The target is small ribosomal subunit protein uS8 from Nanoarchaeum equitans: MARDIVADFLSHLTNVRRKGEDKTAFFPVSNLIIKLVEIMKREGYIKNYRLVDSSRGKIIEIELSEYFNEANAIKPRFPVEYSELEKYEKRYLPALNFGRLILSTSKGLITNREAKEQKIGGVLIAYVY

The starting design is a minibinder of 83 residues: NPYANYLSMSPAAVAADLRAHVEIVEVALPRTAELIRELERERAEQGGLDPRAEADLRAAYIRYPRNKRMIRGLRRRARRLEQ

The site on the target has an aromatic and nonpolar center, formed by Y67, P94, A95, F98 and Y129. Around it lie the basic helix residues K87 and R91, a polar patch comprising R17, E66 and N69, and the stretch from E43 to K47. The binder lays its N-terminal loop along that stretch and helix 1 across target Y67 and F98, while helix 2 runs from the basic pair to the polar patch.

All structures and outcomes described here are computed predictions, and none has been measured. Each design is compared with the template, the best sequence so far, which at first is the starting design. Substitutions always refer to the binder.

The first design combines Y3P/V14I. In the binder's loop, Y3 rests against target E43, Y45 and Y67, while V14 in helix 1 touches target E66 and Y67. The pair comes out ahead in the prediction and becomes the template. P3 retains only the Y67 contact, I14 keeps the partners of valine, and binder N1 gains hydrogen bonds to target Y45 and the backbone of N97 and G99. Proline may stiffen the loop and position the terminus, although neither substitution can be credited alone.

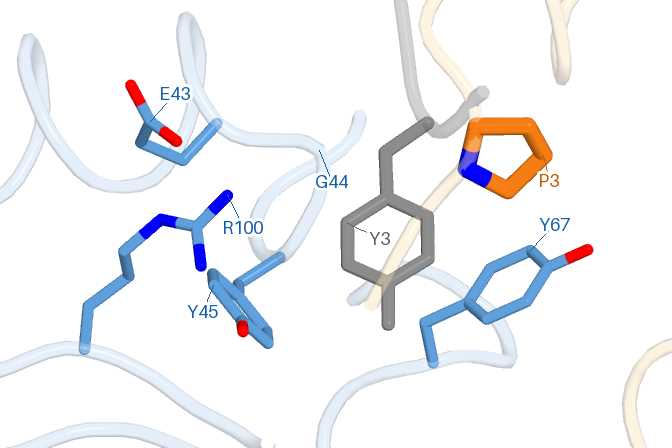
Y3P beside target E43, G44, Y45, Y67 and R100, with the old side chain in gray, the new one in orange and target residues in blue. In every panel, a dashed line is a polar contact in that particular model; the text counts only contacts that most of the models share.

R77W alters a helix 2 arginine that lies against target R17, despite their like charges, and hydrogen bonds to target N69 and the E66 backbone. The substitution is predicted to diminish binding greatly and is dropped. The modelled binder has no reliable placement, so new contacts cannot be described. A bulky indole probably cannot reproduce the polar interactions of arginine.

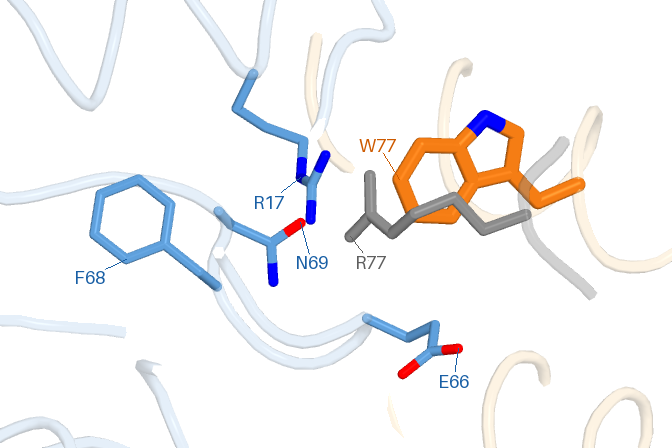
R77W with target R17, E66, F68 and N69.

R52D reverses a charge in helix 2. R52 has no consistent partner in the template, although in the starting design it lies near target K87 and R91. This change is expected to enhance affinity and is carried forward. D52 forms salt bridges with both basic residues, and the matching of charges apparently outweighs the loss of hydrogen bonds from binder R63 and N67 to the target backbone at K90 and P94.

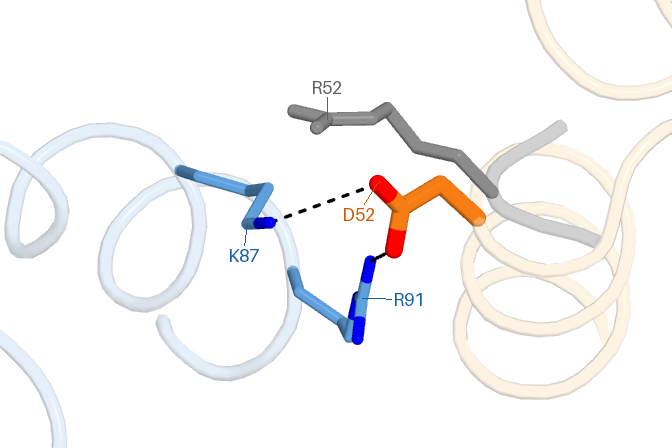
R52D with target K87 and R91.

A55Q lengthens a helix 2 side chain that only grazes target R91. Predicted binding is essentially unchanged, so the template keeps alanine. Q55 lies against R91, and binder R63 adds contacts with target K90 and P94. The extra packing may only just repay the cost of ordering a flexible side chain.

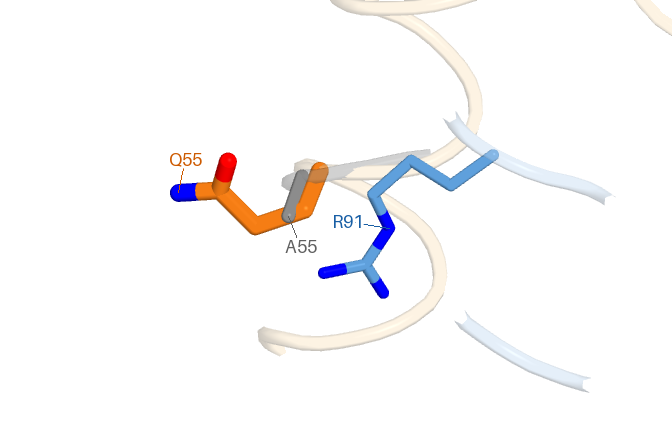
A55Q with target R91.

N1L/R77W changes both ends of the binder. N1 hydrogen bonds to target Y45, R100 and the backbone of N97 and G99, while R77 engages the polar patch. The design comes out far behind in the prediction and is set aside. No dependable bound arrangement emerges. Since R77W alone has a similar effect, the result says little about leucine at position 1.

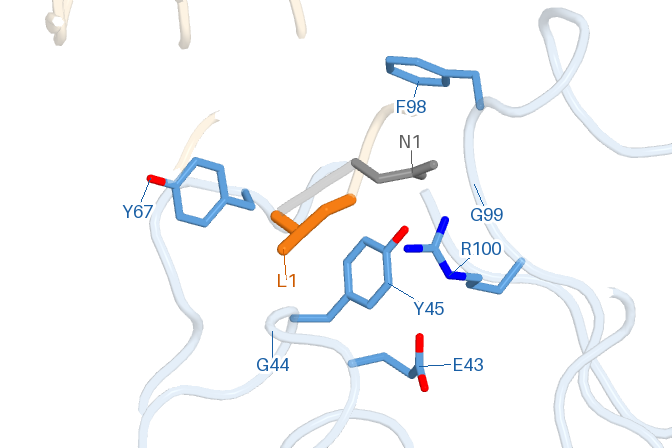
N1L with target Y45, G99, R100 and their neighbors.

In helix 1, I24L replaces a residue that touches target F98 with its isomer. Expected affinity stays about level, and the template stands. L24 also meets F98, and binder R63 and N67 pick up contacts at target K90 and P94. Either branching pattern seems adequate beside this ring.

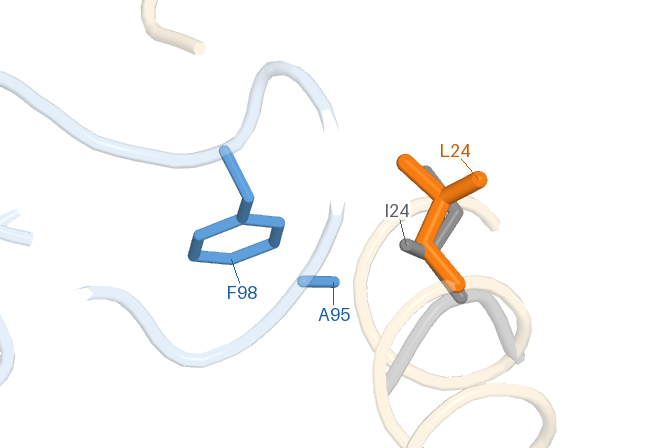
I24L with target A95 and F98.

V25I enlarges the adjacent binder residue, which also rests on target F98. The prediction shows no appreciable difference, and valine stays. I25 reaches target P94 as well as F98, but the added carbon presumably buries too little surface to matter.

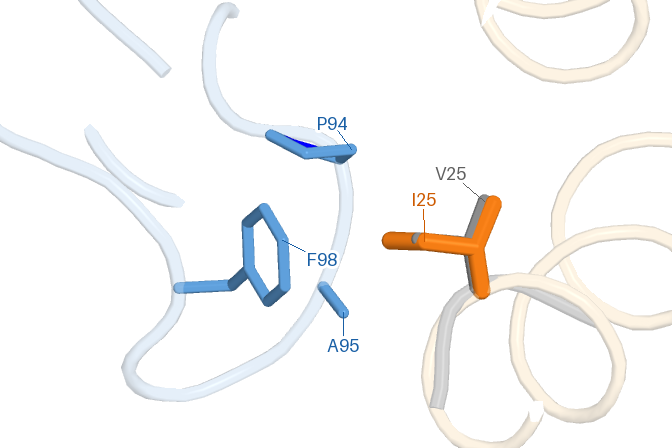
V25I with target P94, A95 and F98.

H21I puts an aliphatic side chain where a helix 1 histidine contacts target Y67 and F98. The design ties with the template in the prediction and is not adopted. I21 touches both rings, but binder I24 and V25 lose contact with F98, among other shifts. Packing appears to be redistributed with no net gain.

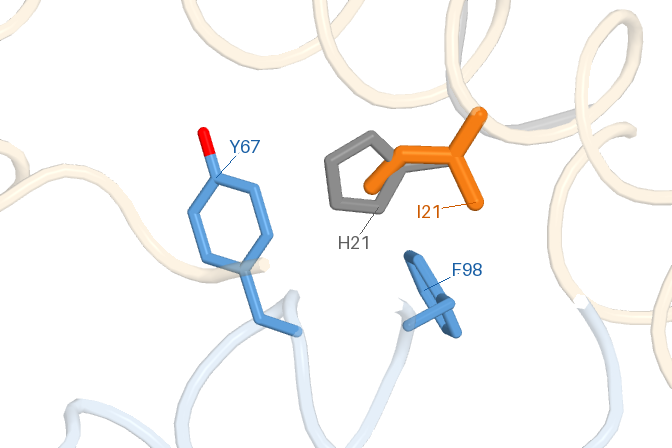
H21I with target Y67 and F98.

A55D introduces an acid at the alanine that lightly brushes target R91. Predicted affinity hardly moves, and the template is retained. D55 does form a salt bridge with R91, but binder D52 and D56 already pair with that arginine. As with glutamine here, further contact with a well-engaged residue may be redundant.

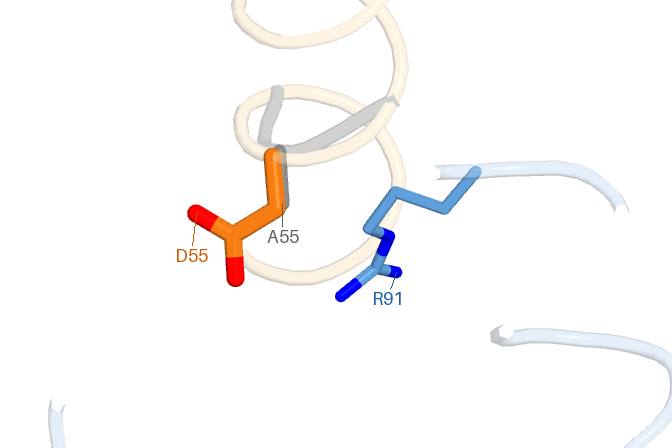
A55D with target R91.

N1E/L74Q replaces the terminal asparagine, with its hydrogen bonds around target Y45 and R100, and a helix 2 leucine that leans on target N69. The combination is expected to reduce affinity and is discarded. E1 forms salt bridges with target R100 and R113 in place of the earlier hydrogen bonds, and Q74 hydrogen bonds to N69. Elsewhere, binder I24 and A28 lose their packing, and binder R66 its salt bridge to target E70. The new polar contacts may not repay those given up, but the cost cannot be assigned to either substitution.

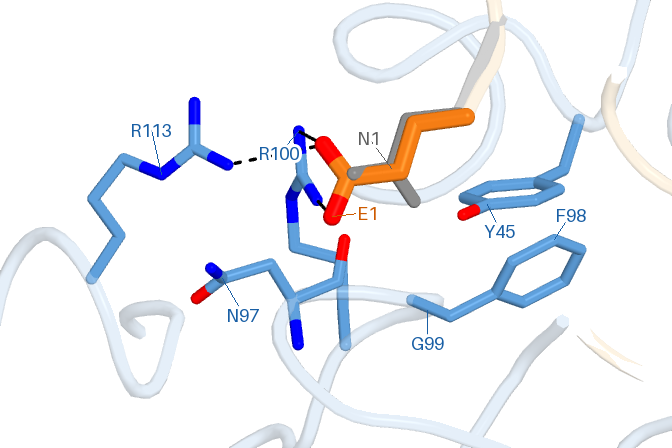
N1E with target Y45, N97, F98, G99, R100 and R113.

P2Y exchanges a loop proline that nestles against target E43, G44, Y45 and Y67. Modelled binding remains much the same, so proline is kept. Y2 touches only Y67, while binder N1 trades its hydrogen bonds with target Y45, N97 and G99 for bonding to E43. The terminus seems to have alternative arrangements of similar merit.

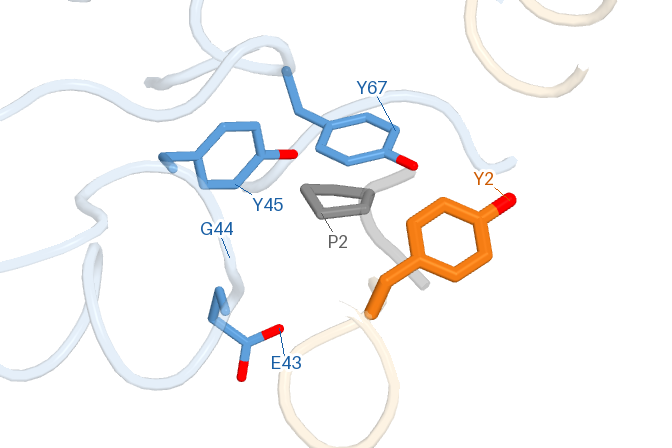
P2Y with target E43, G44, Y45 and Y67.

M70L changes a helix 2 residue seated among target N69, P94 and Y129. It is predicted to boost binding slightly, and the design becomes the template. L70 keeps those neighbors and adds target F98. Binder R66 gains hydrogen bonds to target Y129 and the Y92 backbone, though it loses its salt bridge to E70. Leucine is branched and less flexible than methionine, and may fit this largely nonpolar surface a little better.

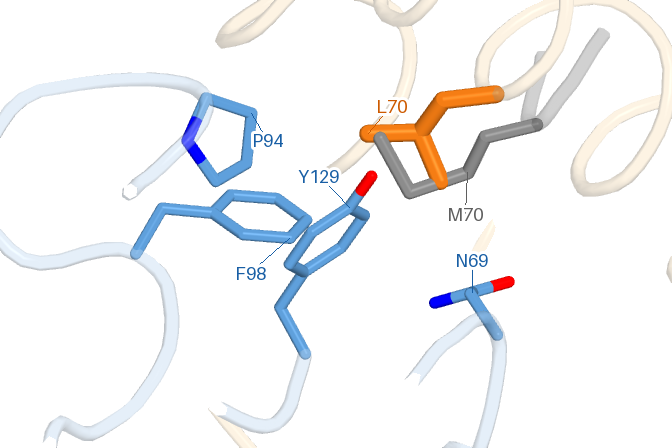
M70L with target N69, P94, F98 and Y129.

R77N shortens and neutralizes the side chain that spans target R17, E66 and N69. This design comes out behind in the prediction, so arginine remains. N77 preserves the hydrogen bond to the E66 backbone and removes the like charge near R17, but it loses the bond to N69 and the packing of the longer chain. Together with R77W, this suggests that the position needs both reach and hydrogen bond donors.

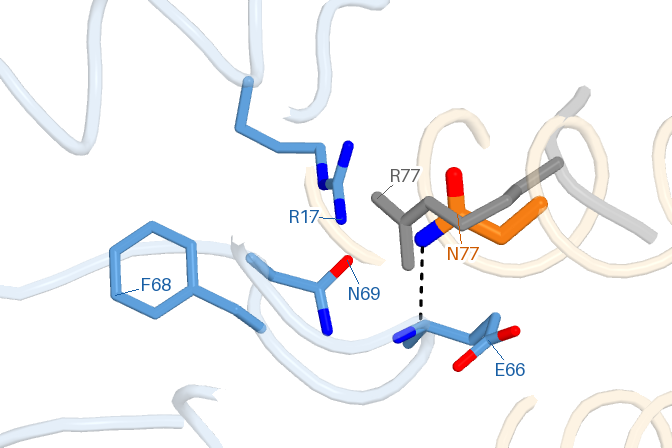
R77N with target R17, E66, F68 and N69.

A4E/L7K places charges in the binder's loop, where A4 has no regular partner and L7 touches target K47. The effect on predicted affinity is negligible, and neither is carried forward. E4 remains unengaged, while K7 lies along K47 and hydrogen bonds to its backbone. The aliphatic part of lysine probably stands in for leucine. Distant salt bridges from binder R69 and R80 to target E70 and D22 also appear, with no evident benefit.

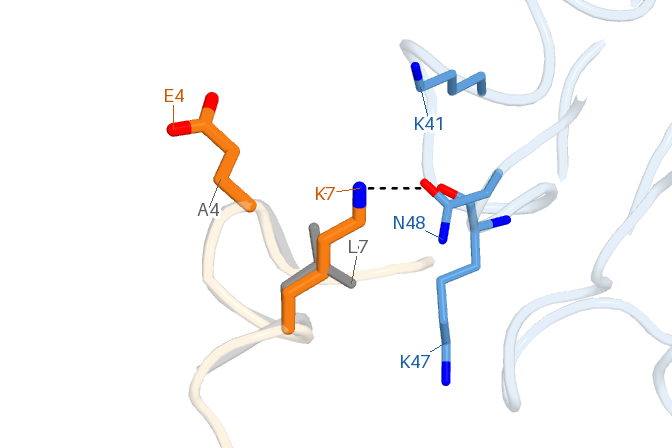
A4E/L7K with target K41, K47 and N48.

D56M substitutes a nonpolar side chain for the helix 2 aspartate that pairs with target R91. The change is predicted to diminish binding, and the template keeps aspartate. M56 finds no lasting contact, and binder D52 also loses its salt bridges to target K87 and R91. D56 may therefore help hold R91 in place for the whole charged cluster.

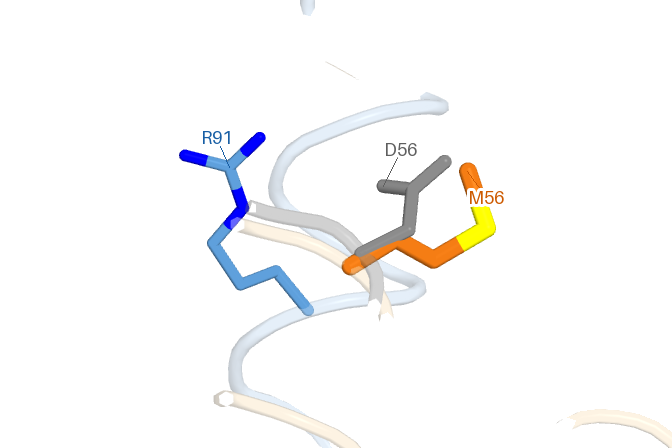
D56M with target R91.

The best design of the series carries Y3P/V14I/R52D/M70L and comes out far ahead of the start in the prediction, with a confidently modelled interface. Its sequence is: NPPANYLSMSPAAIAADLRAHVEIVEVALPRTAELIRELERERAEQGGLDPDAEADLRAAYIRYPRNKRLIRGLRRRARRLEQ

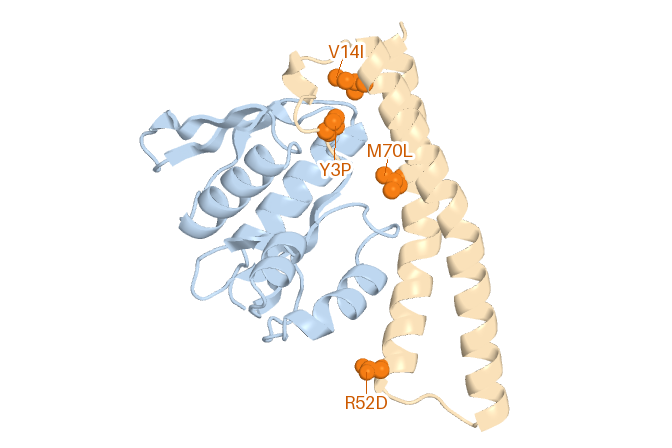
The whole final complex, with the target in pale blue, the binder in pale orange and the side chains that differ from the start as orange spheres.

Against this target, the predictions favor a binder with nonpolar packing at the center and well-matched polar groups on either side. On helix 2, they favor aspartates at 52 and 56 facing target K87 and R91, leucine by a small margin at 70 over target P94, F98 and Y129, and arginine at 77 reaching target E66 and N69. Binder R63, R66 and N67 supply hydrogen bonds to the target backbone, although no substitution tests them.

Helix 1 covers target Y67 and F98 and accepts several medium-sized side chains at 21, 24 and 25. Isoleucine at 14 and proline at 3 are favored as a pair, with binder N1 hydrogen bonding around target Y45 and R100. The predictions argue against tryptophan or asparagine at 77, methionine in place of the acid at 56, and the N1E/L74Q combination. Extra contacts from positions 7, 25 and 55 bring no predicted gain, so an added contact does not by itself make a better design.